The starting design was a 92-residue helical minibinder aimed at a bacterial DUF4143 domain-containing protein. Every structure and binding effect described here was computed, and none was measured.

The target sequence: MNPKKVYCVDNGVVFVTSPSFTRDEGRRLENMVFAELRRRYSEIFYYNENRKECDFIVVRNSVPQLAIQVCYALTAENRKREVDGLLDALSFFKMGHGLILTYNQHDKFSVGDKTIEALPVSEYFKD

The starting binder: NFEEEKQKVIEILQTLKANASKEIKRLKAELKEAKEEGEDEEEIKEIKHALAYAILLYKYLSYLLRQLLKNNSEEMLERVSRAVAEEIEESQ

This is the structural model for those sequences.
Amino acid sequence: MNPKKVYCVDNGVVFVTSPSFTRDEGRRLENMVFAELRRRYSEIFYYNENRKECDFIVVRNSVPQLAIQVCYALTAENRKREVDGLLDALSFFKMGHGLILTYNQHDKFSVGDKTIEALPVSEYFKD
Amino acid sequence: NFEEEKQKVIEILQTLKANASKEIKRLKAELKEAKEEGEDEEEIKEIKHALAYAILLYKYLSYLLRQLLKNNSEEMLERVSRAVAEEIEESQ
Repeated sequence: MNPKKVYCVDNGVVFVTSPSFTRDEGRRLENMVFAELRRRYSEIFYYNENRKECDFIVVRNSVPQLAIQVCYALTAENRKREVDGLLDALSFFKMGHGLILTYNQHDKFSVGDKTIEALPVSEYFKD
Repeated sequence: NFEEEKQKVIEILQTLKANASKEIKRLKAELKEAKEEGEDEEEIKEIKHALAYAILLYKYLSYLLRQLLKNNSEEMLERVSRAVAEEIEESQ
């Protein structure tokens, strides 16, 4: 993994809300996802390159395992941003599959050779 | 002071966890009743979704409490306090 393009999420500190004050279900959901990922994995990174963001990149033994966007609801207004950020991360880490974790939406589609699956956080982390 | 503030946040977290636990119990009972009454698949799916989400919320609140109890820094108290405040906002 190339650490120059990623930021380590602080493992000793809860992923708390940003100073941005939009009370949105997405930030709350993102915190819940982080807490559960932290229970399961030791290396979690935030991807940000040229305004393309991906909330979580999970790494195991220096190999990227998961690329995850968290989005309460995919809407016409945010879909391009969420998908483009995930696709950029997938390309950078040479991954073929990405996840969008939502409140209650399901979808599965391909962009080029990449497959993106959207499903509820509660379904992904059941058990 | 710090110790008093920390104790207040602990008590709020315990209350939020108790509320989530009550919601889990309510949803489990609702799911059982819906299955026994032969409700349609869509209603059962909605109850299952709500239940799974309530369980995740309980686990998140438990995580916050564990972090606060293990880390005795002002930074940790501040971060947990902000997350708790957001949980209170979302519950209203």

The binder's second helix made most of the contacts. Its H49 hydrogen-bonded to target Y103 and S122, while Y53, L56 and Y60 gathered around target M32. Further along, K59 paired with target E36, and Y63 rested on target A35 and R38. From the third helix, E87 formed a salt bridge with target R28, while E90 sat near the like-charged target E25.

## Mutant 1

Y53Q was strongly disfavored by the calculation. Tyrosine had covered target M32 and Y103 and hydrogen-bonded to R28. With glutamine, no reliable binding pose emerged, perhaps because a flexible polar side chain suited that greasy patch poorly.

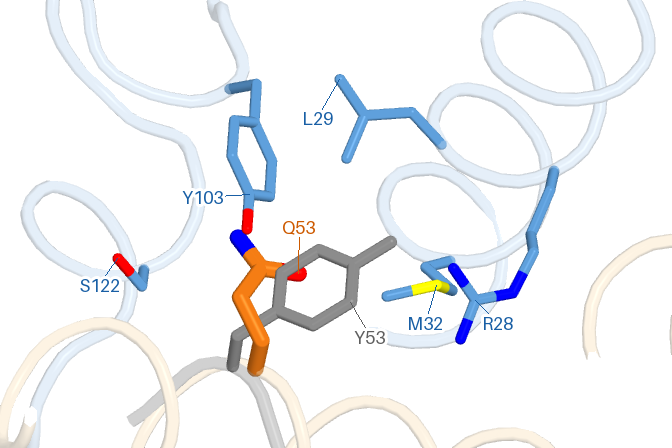
Y53Q beside target R28, M32 and Y103, with the old side chain gray, the new one orange and target residues blue. Dashes in these pictures mark polar contacts in a single prediction; the text follows the consensus of the predictions, so the two can differ.

## Mutant 2

H49Q+Y53V+M76L left the prediction about level. The binder shifted: Q49 lay against target N104 without histidine's hydrogen bonds, V53 retained only target Y103, and L76 made no lasting contact. New packing by binder L56 and Y63 may have compensated. Position 53 could evidently do without a ring in this combination.

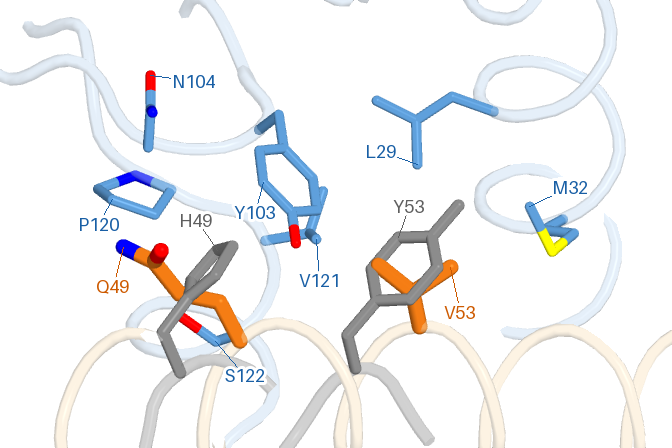
Y53V and H49Q near target M32, Y103 and N104.

## Mutant 3

The calculation was indifferent to H49R+Y63W+K70E. R49 also traded histidine's hydrogen bonds for contact with target N104. W63 kept target A35 and exchanged R38 for F15 and F34, suggesting room for a larger ring. Position 70 stayed off the interface.

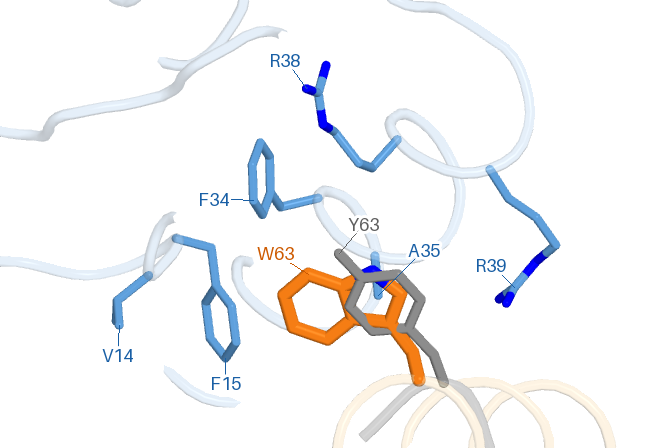
Y63W with target F15, F34, A35 and R38.

## Mutant 4

Y60L+Y63W+V80M was heavily disfavored. No dependable pose remained. Since W63 had just been tolerated, suspicion fell on removing the Y60 ring from target N31 and M32, or on enlarging V80, which had only grazed target V16.

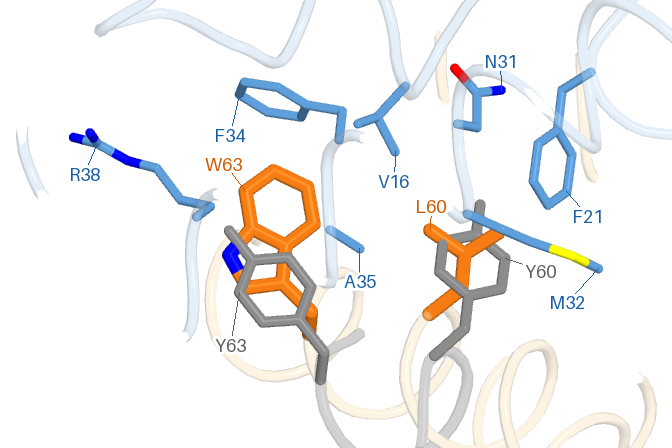
Y60L and Y63W near target N31, M32, F34 and A35.

## Mutant 5

The calculation favored E86L. Glutamate had hardly reached target R27, whereas leucine packed against it, and the binder shifted. Arginine has a hydrocarbon stretch beneath its charged tip, which probably offered leucine a useful surface. This mutant became the working design.

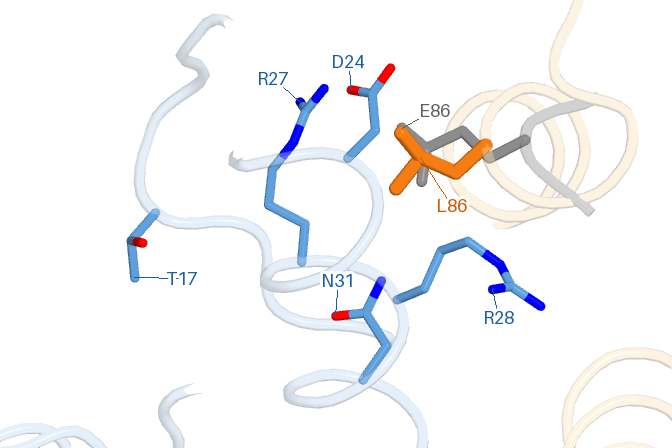
E86L beside target D24, R27 and R28.

## Mutant 6

K8E+Y53F+E90L was strongly favored. In the shifted pose, Y53 had hydrogen-bonded to the target backbone at T102, Y103 and V121; F53 instead settled against target R28, M32 and Y103. L90 packed on target D24, E25 and R28, where glutamate had held no stable contact, and binder L56 and L57 picked up target M32. Position 8 remained away from the target.

Broader nonpolar packing was a plausible explanation, though no single mutation could be credited. All three were carried forward.

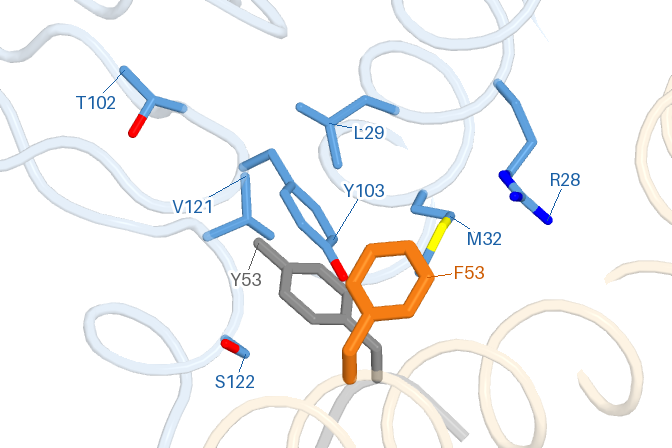
Y53F among target R28, L29, M32 and Y103.

## Mutant 7

F53W+Y60R+Y63E fell far behind in the calculation. The model could not place it with confidence. Tryptophan may have crowded the site at target M32 and Y103, while charges replaced the rings that had covered target N31, M32 and A35. Any of these could have been responsible.

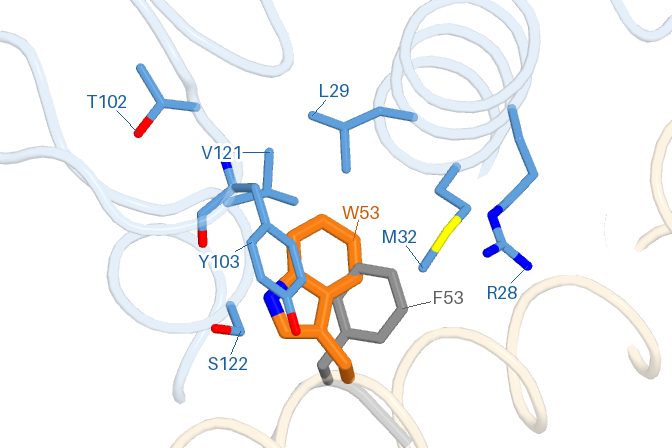
F53W, laid onto the earlier design's pose, near target R28, M32 and Y103.

## Mutant 8

R79K+A83L+L86E was disfavored. K79 loosened arginine's contact with target V13, and L83 merely brushed target N31 despite its bulk. E86 gained a salt bridge to target R27 but gave up leucine's packing on D24 and R28. Together with mutant 5, this suggested that coverage mattered more here than that charge pair.

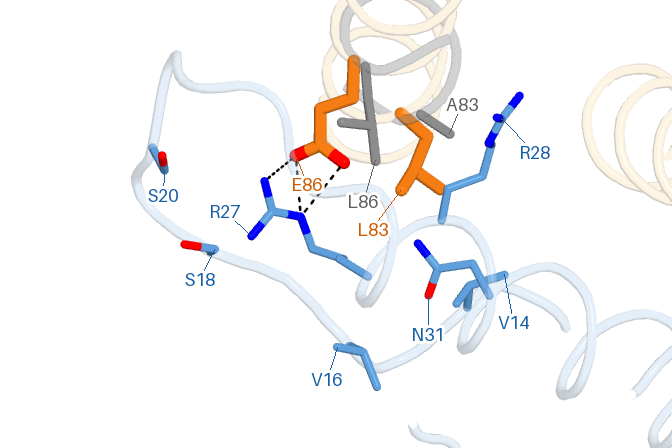
L86E and A83L near target R27, R28 and N31.

## Mutant 9

K45F made no appreciable difference to the prediction. Neither side chain held a contact with the target, so the added ring apparently had nothing to pack against.

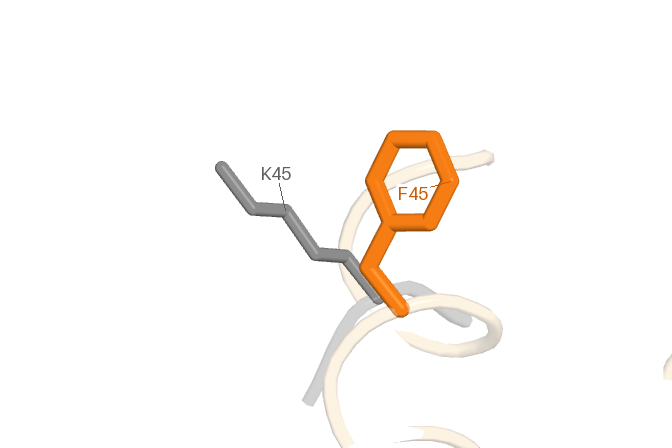
K45F, with no target residue close enough to be drawn.

## Mutant 10

The calculation strongly disfavored L56M+L86R+L90I. M56 left target M32 for S122 and F125, keeping V121. R86 brought a positive charge near target R27, and both R86 and I90 lost the leucines' contact with target D24. Repulsion and poorer packing may both have contributed.

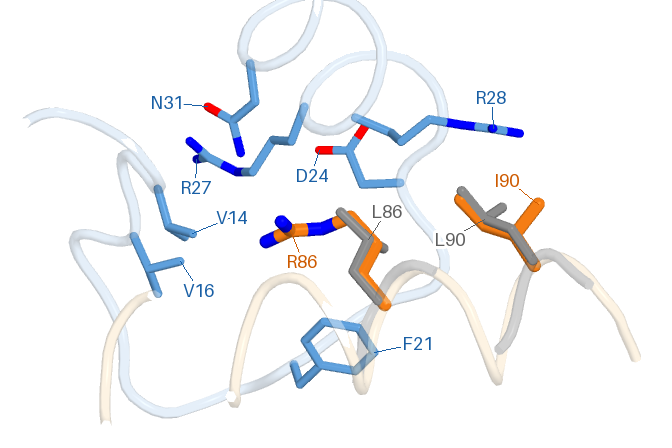
L86R and L90I beside target D24, R27 and R28.

## Mutant 11

A83D was disfavored by the calculation. Alanine had lightly touched target V14 and N31. Aspartate made a hydrogen bond to that N31, but binder L57 lost target R28. The new bond may not have repaid the cost of stripping water from a carboxylate.

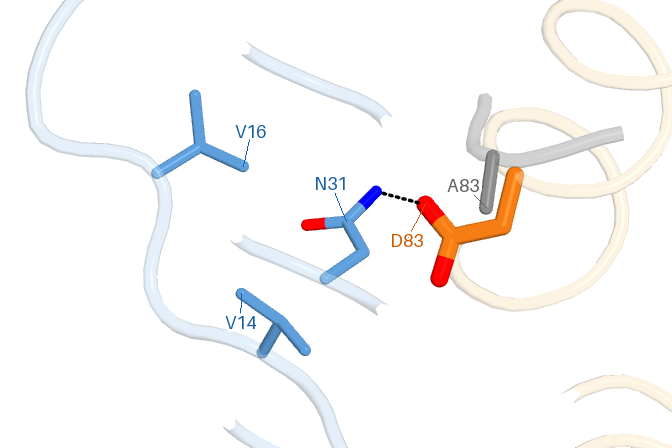
D83 in place of A83, near target V14, V16 and N31.

## Mutant 12

H49V+A52G+K59R came out favored. V49 preserved packing on target Y103 and N104 without a hydrogen bond, and G52, like alanine, only skimmed target S122. R59 kept the salt bridge to target E36 and added one to D127, although target R39 and R40 remained close. Binder L56 moved from target M32 toward E36 and F125.

Arginine's broad charged group may have helped by spanning two acids, but it was not tested alone. The three mutations joined the working design.

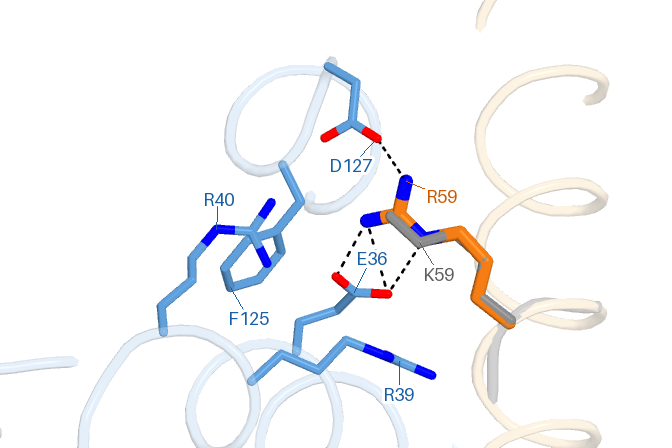
K59R with target E36, R39, R40 and D127.

## Mutant 13

With V49I+E75D+E89M, the prediction hardly moved. I49 covered the same target Y103 and N104 as valine. D75 lost a faint contact with target N11, and M89 remained at the fringe of target D24. Little changed at the interface.

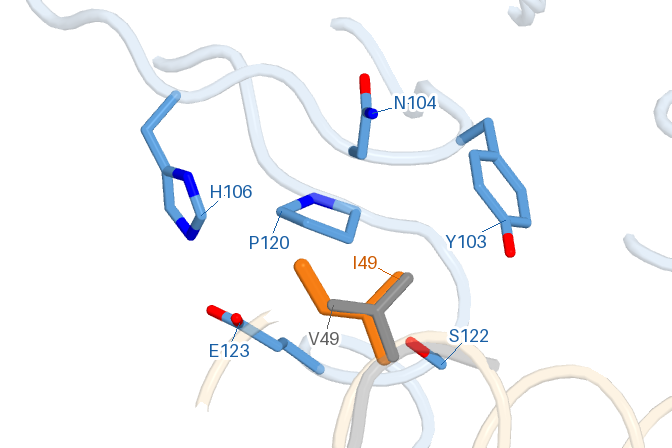
V49I beside target Y103 and N104.

## Mutant 14

A83S+L86R+E89R was neither favored nor disfavored. S83 gave up packing on target V14, while R86 retained leucine's contacts with target D24, R27 and R28. Both new arginines formed salt bridges with that D24, possibly offsetting repulsion from R27. Unlike in mutant 10, arginine at 86 was accommodated, so its surroundings seemed to matter.

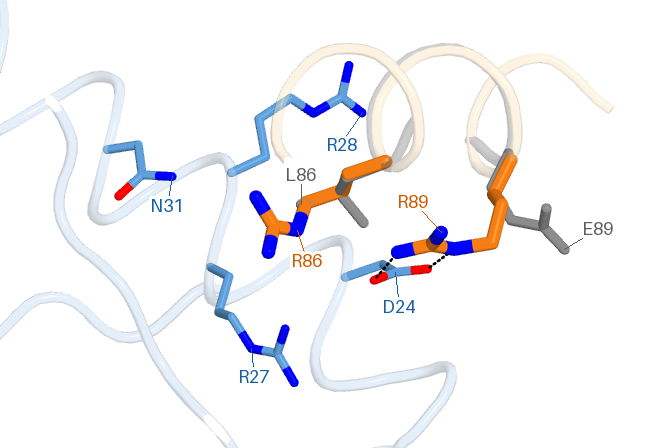
L86R and E89R near target D24, R27 and R28.

## Mutant 15

R59Y+L86E+E87L was sharply disfavored. It yielded no trustworthy pose. The mutations removed the charges that paired with target E36, D127 and R28, along with the leucine covering target R27. Their separate costs could not be resolved.

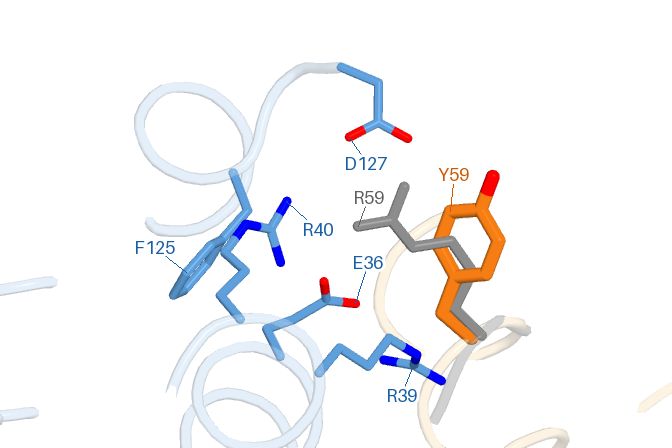
R59Y, laid onto the earlier design's pose, near target E36 and D127.

## Mutant 16

The calculation went strongly against Y63V+V80M+E87M. Again the binder's placement was uncertain. Valine was probably too short to replace tyrosine on target A35 and R38, and M87 could not form the salt bridge to target R28. V80M, at a position barely reaching target V13, had also appeared in mutant 4 and remained a suspect.

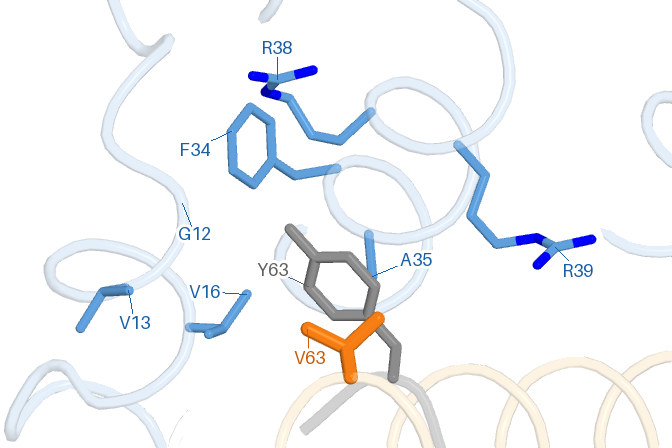
Y63V near target F34, A35 and R38.

## What the target wants

The best design was mutant 12, carrying K8E+H49V+A52G+Y53F+K59R+E86L+E90L. The calculation strongly favored it over the start and modelled its interface with confidence.

Its sequence: NFEEEKQEVIEILQTLKANASKEIKRLKAELKEAKEEGEDEEEIKEIKVALGFAILLYRYLSYLLRQLLKNNSEEMLERVSRAVALEIELSQ

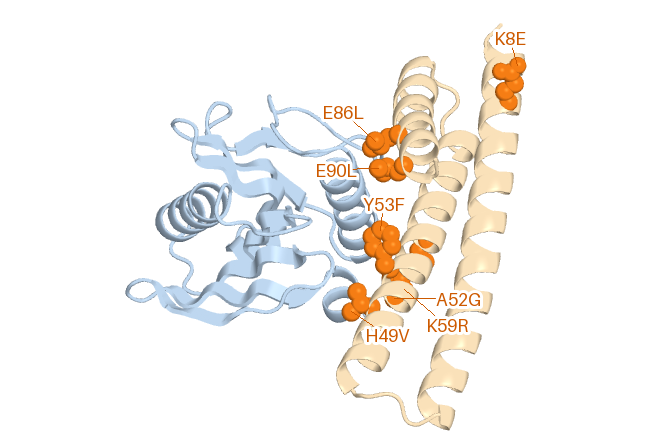
The final complex, with the target pale blue, the binder pale orange and side chains that differ from the start as orange spheres.

The predictions favored a largely nonpolar face on the binder's second helix: F53, L57 and Y60 around target M32, L56 against target V121 and F125, and an aromatic ring at 63 over target A35. Valine or isoleucine served at 49. On the third helix, they favored leucines at 86 and 90, lying along target D24, R27 and R28, with a small uncharged residue at 83. The best design also held two charged anchors, R59 to target E36 and D127, and E87 to target R28. Much of this evidence came from combined mutations.

The predictions argued against glutamine at 53 and acids at 83 or 86, even when those acids gained a hydrogen bond or salt bridge. They also disfavored every combination that removed the Y60 ring, made 63 nonaromatic, put methionine at 80 or took the charge from 87.